# Shaping a nanobody against a DUF4186 domain-containing protein

The target is a DUF4186 domain-containing protein, or possibly one domain of it: MTADDEQQWIAETLTRLQHSAFRAKFVLTDKDRAYARVKGKATIDRHAHEMLRERVGAAEPKNDGKQTPWRGHPVFTSQHATATCCRGCIEKWHHIPKGRELTEAEVNRLADLVMAWIERDLINHPAR

The starting binder is a 112-residue nanobody: EVQLVESGGGLVQAGGSLRLSCVASGITLSSRFMAWYRQPPGNERDWVATIWRSNIQYADSVKGRFTVSRDNAKNTLYLQMNSLEPEDTATYYCWDVWGDIWGQGTLVTVSS

Numbering runs sequentially along each chain and follows no antibody scheme. Every structure and effect on binding described here comes from computation, not experiment.

The target's site combines helical residues (Q7, A36, R37, V38, K41, I44, M115, I118, E119, L122 and I123) with loop residues (G40, P126, A127 and R128). The nanobody meets it with its framework and its three binding loops, CDR1, CDR2 and CDR3. All mutations are in the binder, and each variant is built from and compared with the baseline, the best design so far.

## CDR3 and the target's helices

With T to N at position 50 in CDR2, plus W to M at position 98 and D to Q at position 100 in CDR3, does the binder become less sticky?

Result: Yes, it is predicted to be far less sticky. Originally, T50 touches target I123, and D100 lies against target R37 and A127. W98 nestles among target A36, G40, K41, I44, M115, E119 and L122, hydrogen bonding to E119. The variant cannot be placed reliably. Losing the tryptophan is a plausible cause, but the mutations come together.

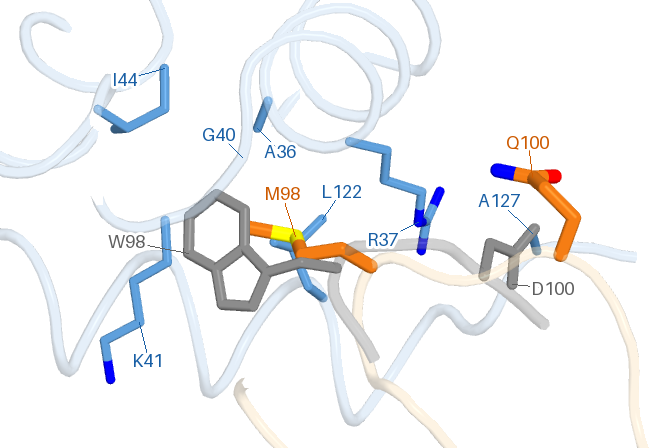
W to M at position 98 and D to Q at position 100, with old side chains gray, new ones orange and target residues, including R37, K41 and L122, blue. Dashes in these pictures mark polar contacts in a single prediction; the description keeps to bonds found in a majority of the models.

How does the binder fare with Q to N at position 57 in CDR2, plus V to Y at position 97 and W to R at position 98 in CDR3?

Result: It is predicted to fare far worse. In the baseline, Q57 only grazes target Q7, while V97 rests on target I123 and hydrogen bonds through its backbone to target R37. No dependable complex emerges. Bulk at 97 or charge at 98 could be responsible, though neither is isolated here.

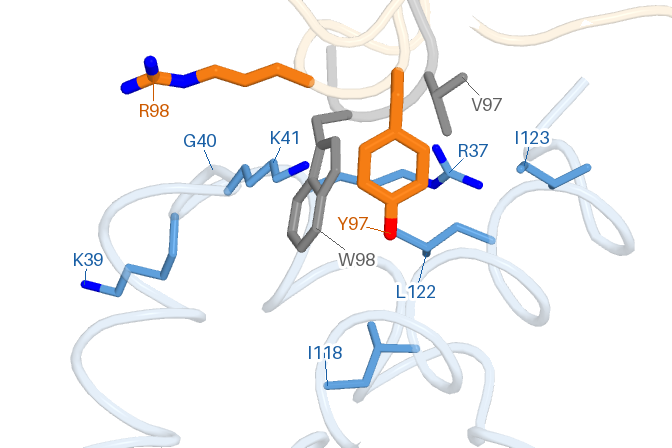
W to R at position 98 and V to Y at position 97, overlaid on the baseline pose near target R37, K41, L122 and I123.

Would W to N at position 95, V to W at position 97 and W to F at position 98, all in CDR3, tighten or loosen the grip?

Result: Loosen it greatly, according to the prediction. Baseline W95 lies against target I123 and P126, but the variant's placement is too uncertain to read contacts. Phenylalanine keeps a ring at 98 while giving up size and a hydrogen bond donor. Its effect cannot be separated from those of its neighbours.

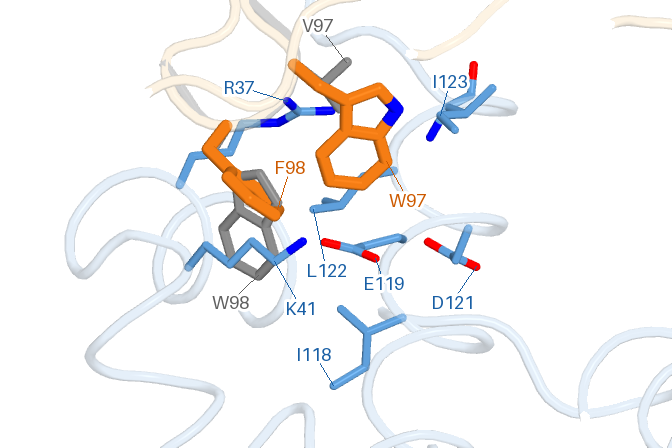
W to F at position 98 and V to W at position 97, overlaid on the baseline pose near target R37, K41, E119 and I123.

Evaluate W to F at position 95 alone: better binder, worse binder or equivalent?

Result: A better predicted binder, and the new baseline. F95 keeps the contact with target P126 but gives up I123, and binder V97 loses its backbone hydrogen bond to target R37. These losses do not explain the gain, although a smaller ring may be easier to accommodate.

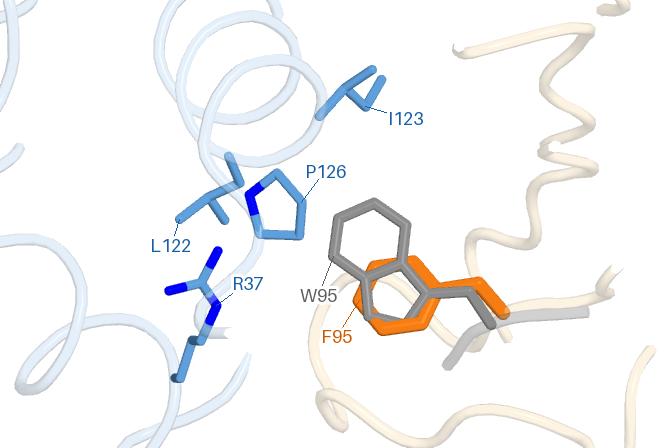
W to F at position 95, beside target R37, L122, I123 and P126.

## CDR1 and target E119

Does F to N at position 33 make the binder less sticky?

Result: Yes, it is predicted to be less sticky. F33 presses against target E119 and I123, whereas N33 only brushes K41 and E119. Binder W98 also loses its hydrogen bond to target E119. A small polar side chain probably gives less support to the packing around that bond.

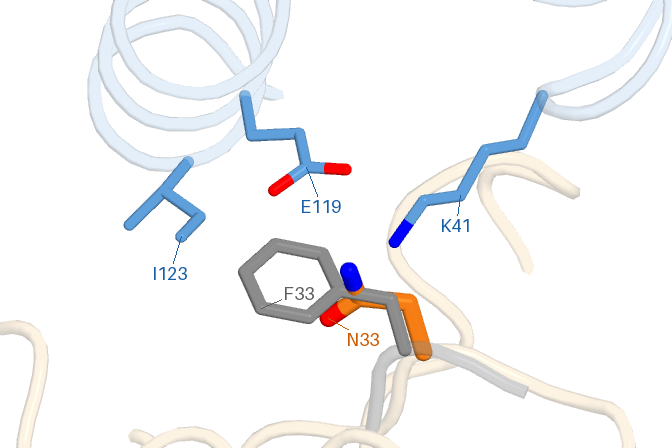
F to N at position 33, beside target K41, E119 and I123.

How does F to L at position 33 fare against the baseline?

Result: It fares better in the prediction and is carried forward. L33 still meets target E119, though neither it nor binder T50 now rests on target I123. Given the asparagine result, the position seems to suit a hydrophobic side chain, with no need for a ring.

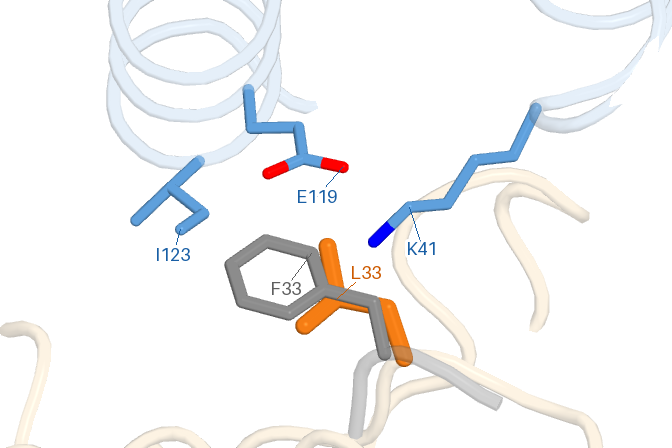
F to L at position 33, beside target K41, E119 and I123.

Would S to A at position 30 tighten or loosen the grip?

Result: Likely neither, as predicted binding is about the same. Neither residue makes lasting contact with the target, so removing the hydroxyl has little to disturb. The baseline keeps S30.

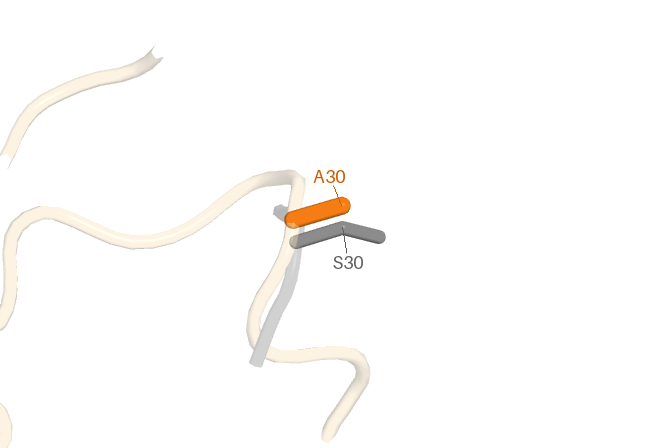
S to A at position 30, with no target residue near enough to draw.

Evaluate L to R at position 33: better, worse or equivalent?

Result: A far worse predicted binder. L33 sits against target E119, so arginine might seem to offer a salt bridge, yet no reliable bound arrangement appears. The long, charged side chain may fit poorly or be repelled by nearby target K41.

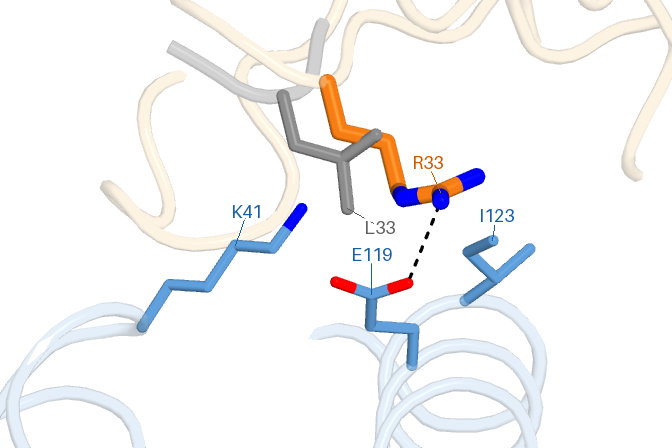
L to R at position 33, beside target K41, E119 and I123.

## CDR3 and the CDR2 flank

With only W to R at position 98, does the binder become less sticky?

Result: Yes, far less sticky by prediction. Baseline W98 fills a largely hydrophobic pocket, which now includes target I118, and hydrogen bonds to target E119. Arginine can also donate hydrogen bonds, but the variant has no trustworthy placement. This single mutation suggests that the pocket depends on the broad, uncharged ring.

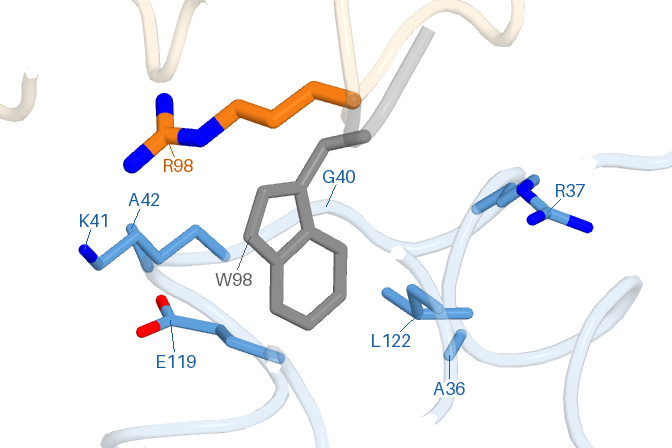
W to R at position 98, overlaid on the baseline pose near target A36, G40, K41, E119 and L122.

How does the binder fare with S to N at position 54 and I to K at position 56 in CDR2, plus D to K at position 100?

Result: It is predicted to fare better, and all three mutations enter the baseline. Positions 54 and 56 have no stable target contact before or after. K100 lies against target R37 and A127 as D100 does, but lacks its hydrogen bond to the A127 backbone. Meanwhile, binder Y37 gains contact with target P126, and binder V97 recovers its backbone hydrogen bond to target R37. The interface may settle more favourably, but no single mutation can take the credit.

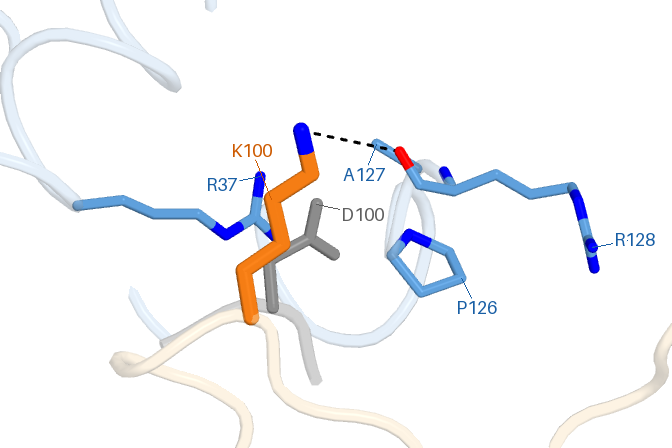
D to K at position 100, beside target R37, P126, A127 and R128.

Would F to L at position 95, V to A at position 97 and W to I at position 98 tighten or loosen the grip?

Result: Loosen it sharply, the prediction says. In the baseline, F95 meets target P126, V97 meets target L122 and I123, and W98 occupies its pocket. The replacements are all hydrophobic but smaller, and no credible complex results. Hydrophobicity without the matching shape appears insufficient for this stretch.

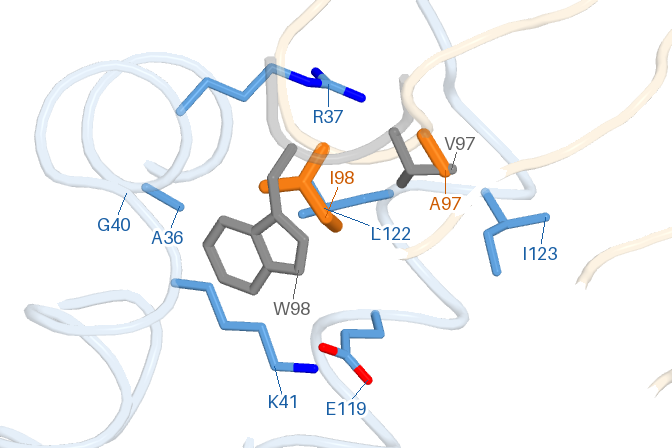
W to I at position 98 and V to A at position 97, overlaid on the baseline pose near target R37, K41, E119 and L122.

## CDR3 near target P126 and R37

Evaluate F to W at position 95 on this baseline: better, worse or equivalent?

Result: About equivalent in predicted binding, so F95 stays. Tryptophan touches target A127 in place of P126, binder K100 loses its A127 contact, and binder G99 gains a backbone hydrogen bond to target R37. These shifts may cancel. Phenylalanine's earlier advantage apparently depends on the surrounding sequence.

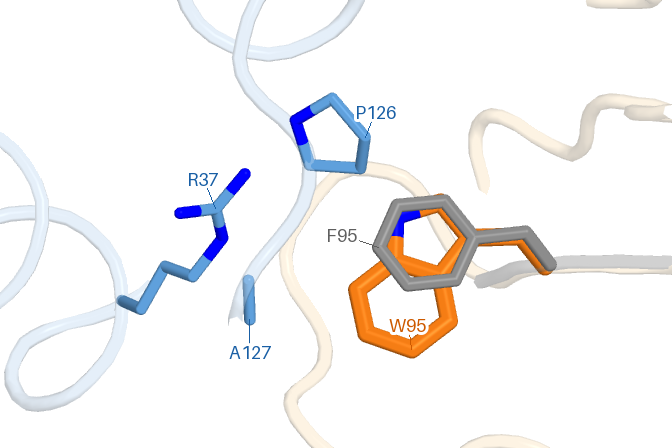
F to W at position 95, beside target R37, P126 and A127.

Does F to T at position 95 make the binder less sticky?

Result: No, it is predicted to be stickier and becomes the baseline. T95 gives up target P126 and has no persistent contact of its own, while binder G99 gains the backbone hydrogen bond to target R37. A small residue may let the loop seat better. The bond alone is an incomplete explanation, since the tryptophan variant also forms it.

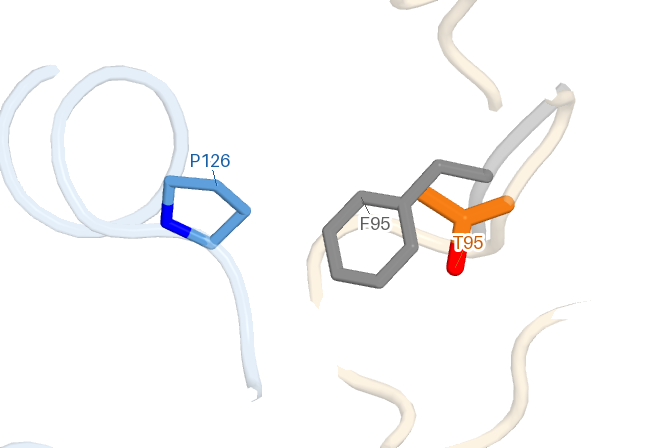
F to T at position 95, beside target P126.

How does V to T at position 97 fare against the baseline?

Result: It is predicted to fare far worse. V97 rests on target L122 and I123, with its backbone bonded to target R37. Threonine has almost the same shape, yet the variant cannot be positioned with confidence. Swapping a methyl for a hydroxyl probably puts a polar group against a surface that offers it no partner.

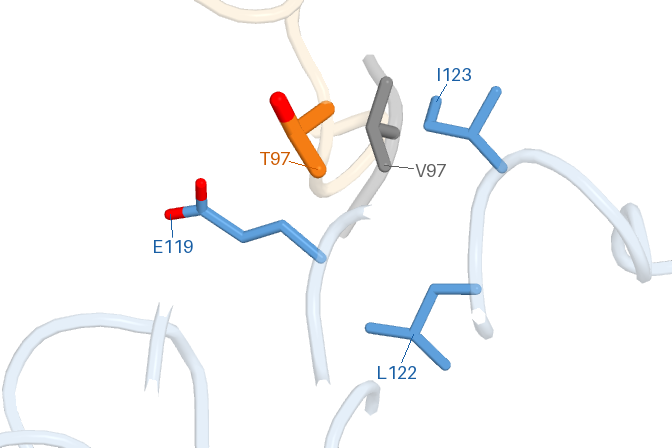
V to T at position 97, beside target E119, L122 and I123.

Would G to I at position 99 tighten or loosen the grip?

Result: Likely neither, as the computed outcome is about the same, and G99 stays. Its backbone hydrogen bond to target R37 gives way to glancing contacts with R37 and A127, and binder W52 in CDR2 loses contact with target K41. The contacts do not show why these losses are tolerated.

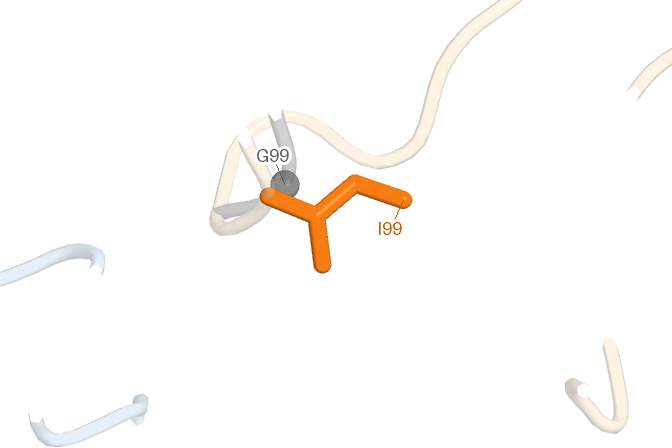
G to I at position 99, with no target residue near enough to draw.

Evaluate G to R at position 99: better, worse or equivalent?

Result: A worse predicted binder. Like isoleucine, arginine loses the backbone hydrogen bond and only skims target R37 and A127, but here binder K100 also parts from R37. Placing another positive charge near binder K100 and target R37 may account for the difference.

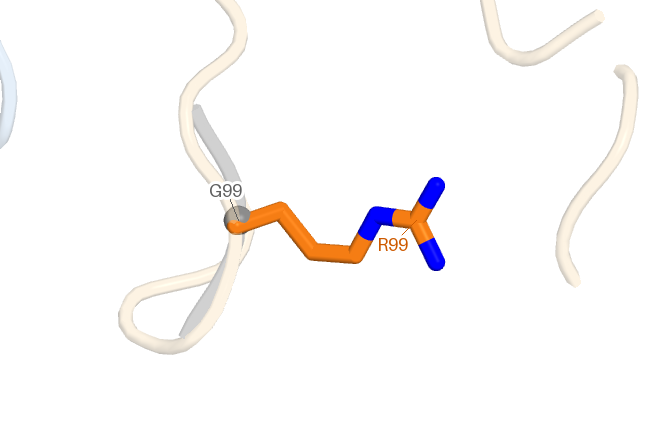
G to R at position 99, with no target residue near enough to draw.

## The whole interface

The best design carries L33, N54, K56, T95 and K100. It has a confidently modelled interface and is predicted to bind far better than the start.

Its sequence is: EVQLVESGGGLVQAGGSLRLSCVASGITLSSRLMAWYRQPPGNERDWVATIWRNNKQYADSVKGRFTVSRDNAKNTLYLQMNSLEPEDTATYYCTDVWGKIWGQGTLVTVSS

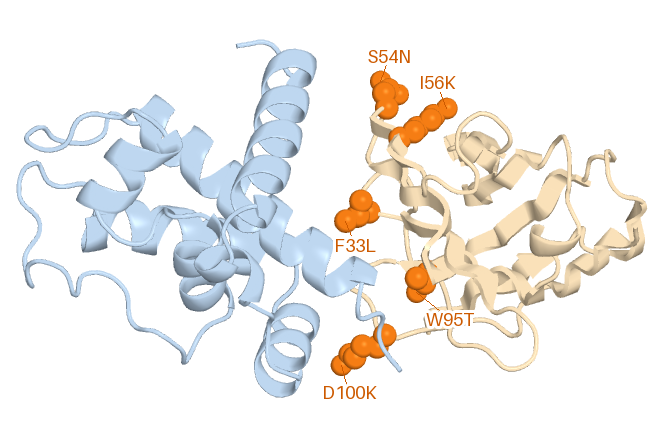
The final complex, with the target pale blue, the binder pale orange and side chains that differ from the start as orange spheres.

The predictions favour an interface centred on CDR3. Binder W98 fills the pocket between the target's helices and hydrogen bonds to target E119, while nonpolar V97 covers target L122 and I123. The backbones of binder V97 and G99 hold target R37, although isoleucine is tolerated at 99.

Aromatic binder residues, none of them varied here, surround this centre. Framework Y37 and W102 lie against target P126 and hydrogen bond to the backbones of target I123 and A127, respectively. Binder W47 meets target I123, and binder W52 meets target K41.

Among the residues tried, the predictions favour hydrophobic leucine at 33 and small threonine at 95, and they support N54, K56 and K100 only as a group. They argue against replacing W98, adding polarity at 33 or 97, and placing arginine at 99.